Scientist: The target comes from Thermoplasma acidophilum DNA topoisomerase 1: FRIIIAEKADAGRRIAYFLSGGQVKSHRAKGTSYLEFEYNGSKTYLIPLSGHIVEADFESGYSDWNKIDLSDLIDARIVKNIKNKVAYQTLQAFRGKVEEIVIATDYDREGELIGVEALDIIKEGKEEIRRAKFSAL

The starting binder is an antibody Fv: VH: EVQLVQSGAEVKKPGATVKISCKVSGYTFTDYYIHWVQQAPGKGLEWMGKVDPYSGETHYNQKFKDKATITADKSTDTAYMELSSLRSEDTAVYFCAREPYLRGYFDYWGQGTLVTVSS VL: DIQMTQSPSSVSASVGDRVTITCKASQDIYYYVAWYQQKPGKAPKLLIYAASSLQSGVPSRFSGSGSGTDFTLTISSLQPEDFATYYCQQSDSYTFGGGTKVEIK

The predicted pose of the binder on its target:
């Protein structure tokens, strides 16, 4: 699979329709949201973000990851630190399952930070990572 | 099975406020956007705004942003639109409709609510 | 905002006629168009989405075509239940066309 990370829902919708020629499936259920289409013979999923996914990771309690159970990170404490729960859960659902990740957030400071936030959630290390610019569309 | 049921017709005086409800059934309320559409007497359809019932996030047509307030209550599976400072030109039928996530079309509509503003 | 210019504003036709309604966008909207049917006193009903995809339960005599800026709704053989007003909608910012009333001749 290919994953495309878009910074805004409107931009993500436009990218999906442009690349697919209008043949897009939408998915929303159980706290996840994404678009599905074919591009260049490959199954492609687009995850539209709505700004930052998490609040800045400034909690000192998270610096000791060896003491934190992953299931506890999904509990109410993690939910309170997650600014965009739908984007977080969607990225987690795809973690480790993709061959290529395309970061299509805006080319500015905010877009770069949002892209890094998404990568920290979804990548496991073997993915091909690309940066794409769709601003001319 | 999918149904959007709107509150009944309203007659209001200029300057008043009205709140129209749109109760849904037959599907998971938080999985679809809810939109509101105005149709003035003898006129076409005009999009007013939408709410994402999952997050509460709203977007408005600039024409209506100071007129309409759209909300969703996921505990009752009901969307609302409040119209403030009513004037005679606000006399219209108001529809709610649902949109499959980011698909941009409205597959099911409420029956409409007539709001009449007269002095 | 993207404007949708719909024509004609009305058409008189007989049962069995082929009816063509057009919609023009003020800028390229690719395939992002829907078509609706509205009968007097009723809510609109979705016919076509993504320019040419037929909604479930809609008769095959309805078809949509076009891309870019120019879009067409066609009724291949008009039936008595098809007398209604038809609207196009661009799906990016939800702008409707002005409507086309199809009347019995």
């Amino acid at each position: 699979f290919r994953i495309i990370i878009a910074e805004k829902a409107d931009a993500g919708r436009r990218i999906a329709y442009f690349l697919s020629g209008g043949q897009v499936k939408s998915h929303r259920a159980k706290g996840t949201s994404y678009l599905e289409f074919e591009y260049n013979g490959s199954k492609t999923y687009l995850i539209p973000l709505s700004g930052h996914i998490v609040e800045a990771d400034f909690e000192s309690g998270y610096s000791d990851w060896n003491k934190i159970d992953l299931s506890d990170l999904i509990d109410a404490r993690i939910v309170k630190n997650i600014k965009n729960k739908v984007a977080y859960q969607t990225l987690q659902a795809f973690r480790g399952k993709v061959e290529e990740i395309v970061i299509a957030t805006d080319y500015d400071r905010e877009g770069e930070l949002i892209g890094v936030e998404a990568l920290d959630i979804i990548k496991e290390g073997k993915e091909e990572i690309r940066r794409a610019k769709f601003s001319a569309l | 099975e999918v149904q959007l049921v709107q509150s009944g017709a309203e007659v209001k005086k200029p300057g008043a406020t009205v709140k129209i409800s749109c109760k849904v059934s037959g599907y998971t309320f938080t999985d679809y956007y809810i939109h509101w559409v105005q149709q003035a007497p003898g006129k076409g359809l005009e999009w007013m705004g939408k709410v994402d019932p999952y997050s509460g996030e709203t977007h408005y047509n600039q024409k209506f942003k100071d007129k309409a307030t759209i909300t969703a209550d996921k505990s009752t599976d009901t969307a609302y639109m409040e119209l403030s400072s009513l004037r005679s030109e606000d006399t219209a039928v108001y529809f709610c409709a649902r949109e499959p996530y980011l698909r941009g079309y409205f597959d099911y509509w409420g029956q409409g609510t007539l709001v009449t503003v007269s002095s | 905002d993207i404007q949708m210019t719909q024509s004609p504003s009305s058409v008189s036709a007989s049962v069995g006629d082929r009816v063509t309604i057009t919609c023009k966008a003020s800028q390229d909207i690719y395939y992002y168009v829907a078509w609706y049917q509205q009968k007097p006193g009723k809510a609109p009903k979705l016919l076509i989405y993504a320019a040419s995809s037929l909604q479930s339960g809609v008769p095959s005599r309805f078809s949509g075509s076009g891309s870019g800026t120019d879009f067409t709704l066609t009724i291949s053989s008009l039936q008595p239940e098809d007398f209604a007003t038809y609207y196009c909608q661009q799906s990016d910012s939800y702008t409707f066309g002005g409507g086309t009333k199809v009347e019995i001749k």

Where does it sit?

Colleague: Across a target helix bearing A9, D10, R13, R14 and Y17, and neighboring strands bearing S26, R28, S33 and L35. Binder residues are marked HC or LC for heavy or light chain, and numbering is sequential along each chain. All structures and binding changes here are computed, not measured.

Scientist: LC Y31, in CDR-L1, rests against target G21 and G22. I only have budget for mutants that improve binding. Does LC Y31N qualify?

Colleague: It qualifies; predicted binding goes up, making this the baseline. The asparagine hydrogen-bonds to the backbone of target G21. A glycine loop exposes its backbone, which may suit a small polar side chain better than a ring.

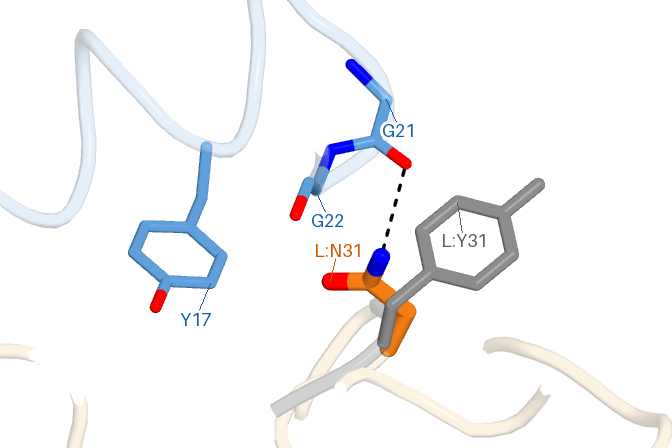
LC Y31N near target Y17, G21 and G22, with the old side chain gray, the new one orange and target residues blue. Throughout, dashed lines are the polar contacts of just the one model drawn; a bond that most other predictions lack is treated as absent in the text.

Scientist: HC T30, in CDR-H1, grazes target R28. Would you expect HC T30E to help engagement?

Colleague: No, predicted engagement seems unaffected, so the baseline stays. Glutamate also just brushes target R28. Contacts appear elsewhere, including a hydrogen bond from HC R103 to target Y17, without evident benefit.

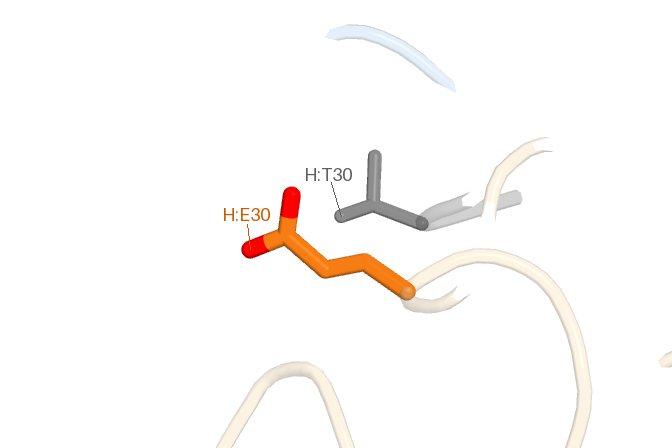
HC T30E, with no target residue close enough to show.

Scientist: HC K50, in CDR-H2, has no consistent target contact. Tighter or looser after HC K50E?

Colleague: Much looser, as modelled. No reliable pose emerges, so contacts can't explain it. Reversing the charge may be unfavorable here.

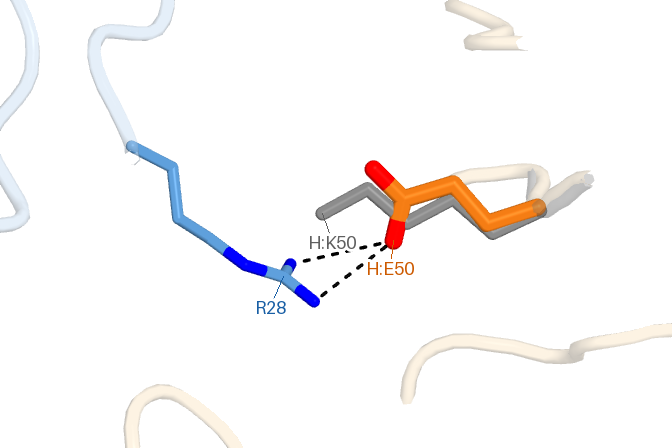
HC K50E near target R28, with the previous binder overlaid on the new pose.

Scientist: HC Y54, also in CDR-H2, leans on target V86. Is binding impaired by HC Y54W?

Colleague: Yes, it's predicted to be severely impaired, and the binder's placement becomes uncertain. Perhaps the larger ring doesn't fit, or the tyrosine hydroxyl matters.

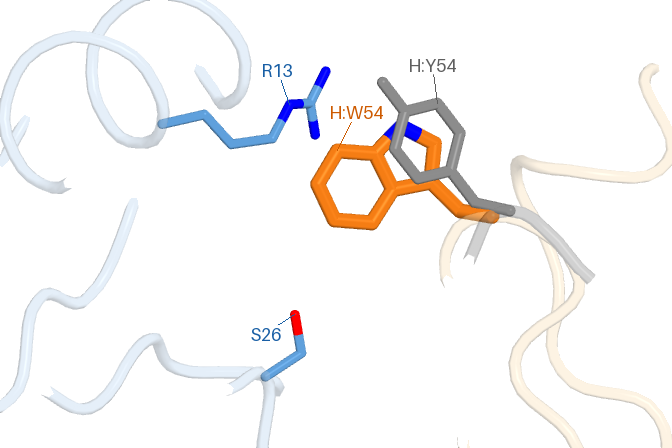
HC Y54W near target R13 and S26, with the previous binder overlaid on the new pose.

Scientist: HC D31, in CDR-H1, lightly contacts target R28 and A29. Is HC D31N an improvement?

Colleague: No, a large predicted regression, with no dependable pose. Asparagine keeps the size but drops the charge, so attraction to target R28 may matter more than that light contact suggests.

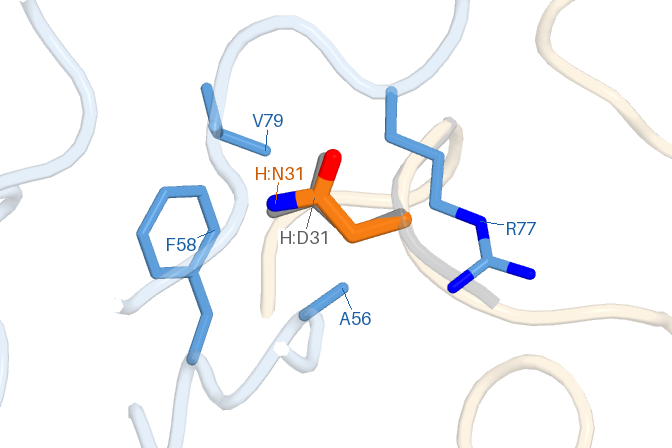
HC D31N near target A56, F58, R77 and V79, with the previous binder overlaid on the new pose.

Scientist: Back to HC K50, which lacks a steady partner. Does HC K50Q earn a place in my budget?

Colleague: It doesn't; computed binding drops sharply, and the pose is unresolved. Since neutral and acidic replacements both suffer, the positive charge probably matters.

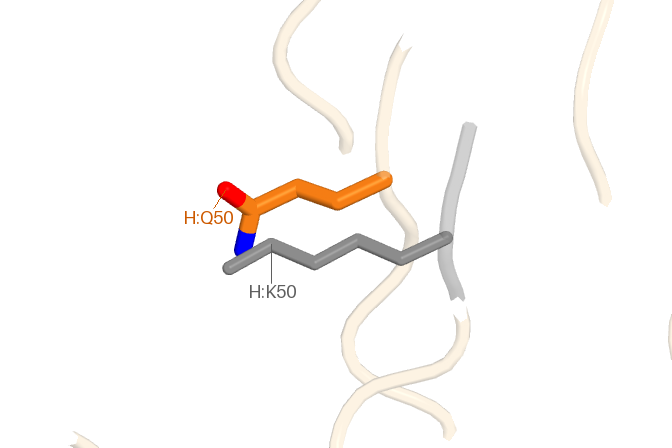
HC K50Q, with no target residue close enough to show.

Scientist: Would you expect HC K50R, replacing that same lysine, to help?

Colleague: Yes, it's expected to help, and it joins the baseline. Arginine forms a salt bridge with target D10, despite approaching the like charge of target R13. It likely keeps the charge that glutamate and glutamine lack while reaching farther than lysine.

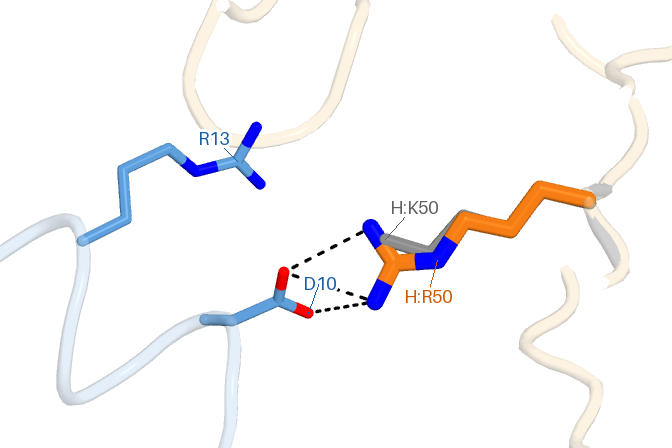
HC K50R near target D10 and R13, with the previous binder overlaid on the new pose.

Scientist: HC Y33 in CDR-H1 skims target A9 and R28, while HC D52 in CDR-H2 forms a salt bridge with that arginine. Tighter or looser after HC Y33D/D52W?

Colleague: Far looser in the prediction, with no trustworthy pose. Trading a salt bridge for a bulky ring is a plausible cause, but the two substitutions can't be separated.

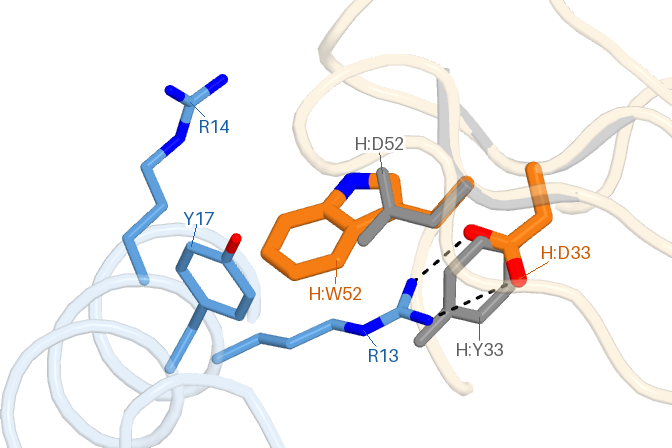
HC Y33D/D52W near target R13, R14 and Y17, with the previous binder overlaid on the new pose.

Scientist: HC L102, in CDR-H3, nestles against target A9 and L35. Does HC L102F impair binding?

Colleague: Yes, modelled binding is badly impaired. The pose is too uncertain to interpret, though a rigid aromatic ring may be too bulky for this hydrophobic spot between helix and strand.

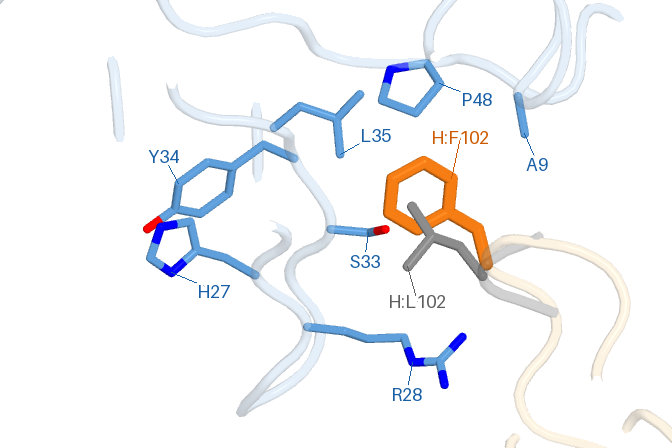
HC L102F near target A9, S33, L35 and P48, with the previous binder overlaid on the new pose.

Scientist: Does HC L102V, a smaller side chain at that spot, represent an improvement?

Colleague: No, a steep predicted regression, again without a reliable pose. Valine is shorter and branches nearer the backbone. Together with phenylalanine, it suggests that leucine's shape matters beyond its hydrophobicity.

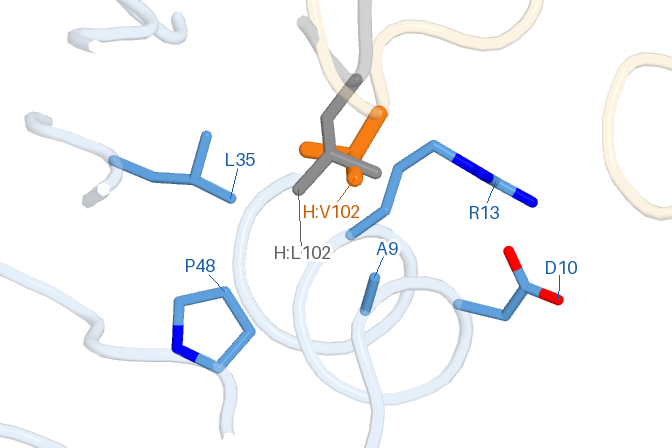
HC L102V near target A9, D10, R13, L35 and P48.

Scientist: HC E57, in CDR-H2, hydrogen-bonds to target S50. Does HC E57Q qualify for my budget?

Colleague: It doesn't; predicted binding falls a long way, and no convincing pose remains. Glutamine can hydrogen-bond too, so that contact alone doesn't explain the loss. The charge may be important.

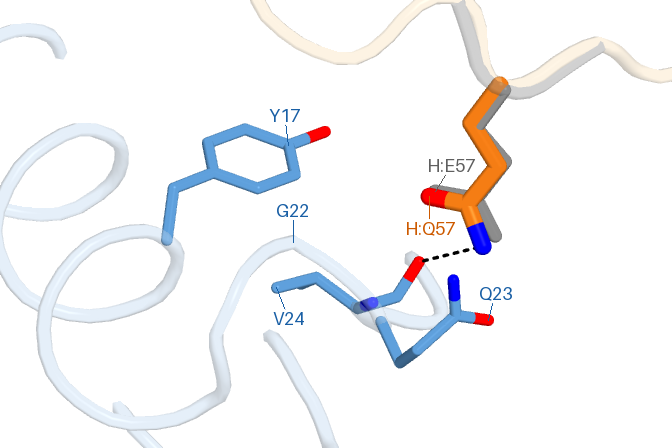
HC E57Q near target Y17, G22, Q23 and V24, with the previous binder overlaid on the new pose.

Scientist: LC Y30, in CDR-L1, lies against target F18. Should LC Y30L help engagement?

Colleague: No, modelled engagement is about the same, so the baseline keeps tyrosine. Leucine settles against target Y17 instead, and HC Y101 and HC R103 pick up contacts. One hydrophobic contact may simply replace another.

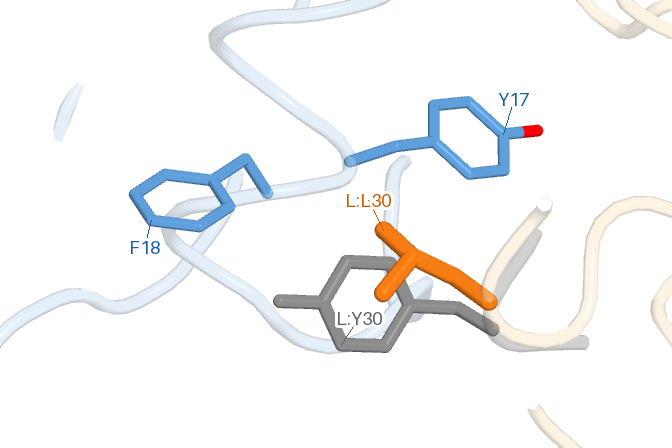
LC Y30L near target Y17 and F18.

Scientist: HC H59 in CDR-H2 just reaches target D10. HC Y101 in CDR-H3 makes a backbone hydrogen bond to target S26 and rests on target R28 and S33. Tighter or looser after HC H59R/Y101W?

Colleague: Much tighter, by prediction, and both enter the baseline. HC R59 forms a salt bridge with target D10, although near the positive target R14. HC W101 keeps the backbone bond and spreads across target S26 to R28, S33 to L35, and P48. Elsewhere, HC D31 gains a hydrogen bond to the target K30 backbone, while HC L102 leaves target L35. Charge pairing and broader packing could both contribute, but neither substitution can take sole credit.

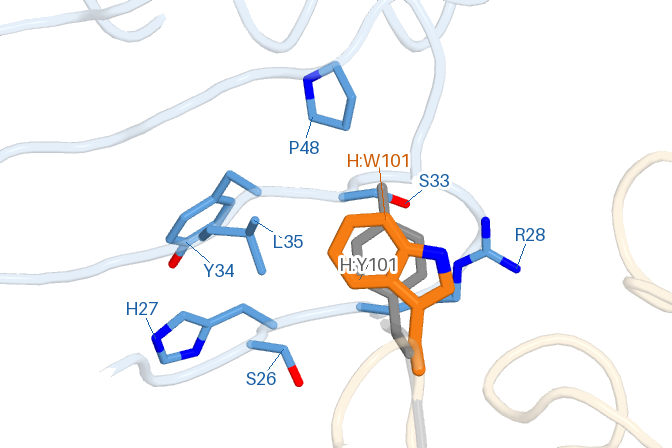
HC Y101W near target S26, H27, R28, S33, Y34, L35 and P48.

Scientist: Now HC R59 pairs with target D10, and HC L102 touches target A9 and R13. Is binding impaired by HC R59H/L102M?

Colleague: Yes, heavily impaired in the prediction, with no settled pose. Histidine presumably gives up the salt bridge, and flexible methionine may fit less snugly than leucine. Either or both could be responsible.

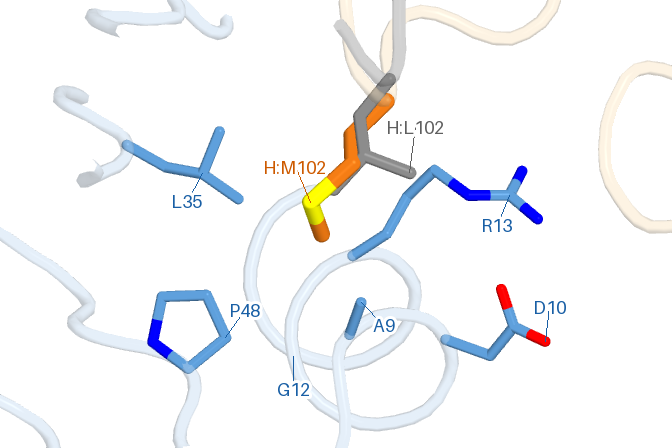
HC L102M near target A9, D10, R13, L35 and P48.

Scientist: LC D92, in CDR-L3, forms salt bridges with target R13 and R14. Is the LC D92Y mutant an improvement?

Colleague: No, a predicted regression. Tyrosine makes a backbone hydrogen bond to target R13 and lies against target R14, but neutralizes neither. A new salt bridge from HC E99 to target R13 apparently doesn't compensate, and LC Y30 loses its packing.

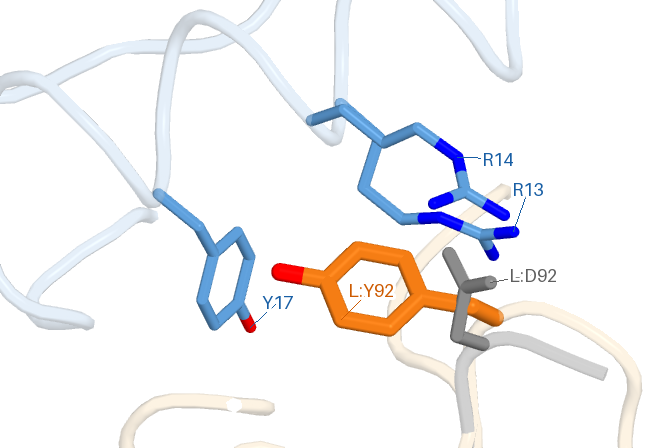
LC D92Y near target R13, R14 and Y17.

Scientist: Which design ranks best overall?

Colleague: The one carrying LC Y31N and HC K50R/H59R/Y101W: VH: EVQLVQSGAEVKKPGATVKISCKVSGYTFTDYYIHWVQQAPGKGLEWMGRVDPYSGETRYNQKFKDKATITADKSTDTAYMELSSLRSEDTAVYFCAREPWLRGYFDYWGQGTLVTVSS VL: DIQMTQSPSSVSASVGDRVTITCKASQDIYNYVAWYQQKPGKAPKLLIYAASSLQSGVPSRFSGSGSGTDFTLTISSLQPEDFATYYCQQSDSYTFGGGTKVEIK

Its predicted binding is far better than the start's, with moderate confidence in the modelled interface.

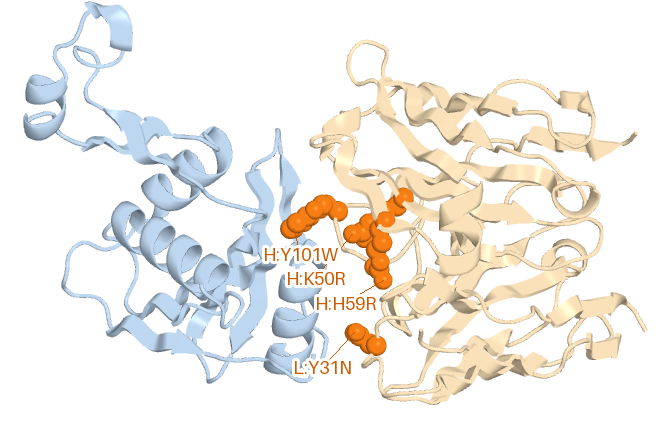
The final complex, with the target pale blue, the binder pale orange and side chains that differ from the start as orange spheres.

Scientist: So what does this target want from a binder?

Colleague: The predictions favor matched charges around closely fitted hydrophobic residues. Arginines at HC 50 and HC 59 face target D10, aspartates at HC 31 and HC 52 sit by target R28, and LC D92 pairs with target R13 and R14. The best design lays a broad aromatic, HC W101, across the strands and HC L102 against the helix. LC Y30 and LC Y32 cover target Y17, while small, polar LC N31 meets the glycine loop's backbone.

They argue against removing the charge at HC 31, HC 50, HC 57 or LC 92, enlarging HC Y54, reshaping HC L102, or replacing HC Y33 and HC D52 together. Even a residue with little visible contact can be costly to change.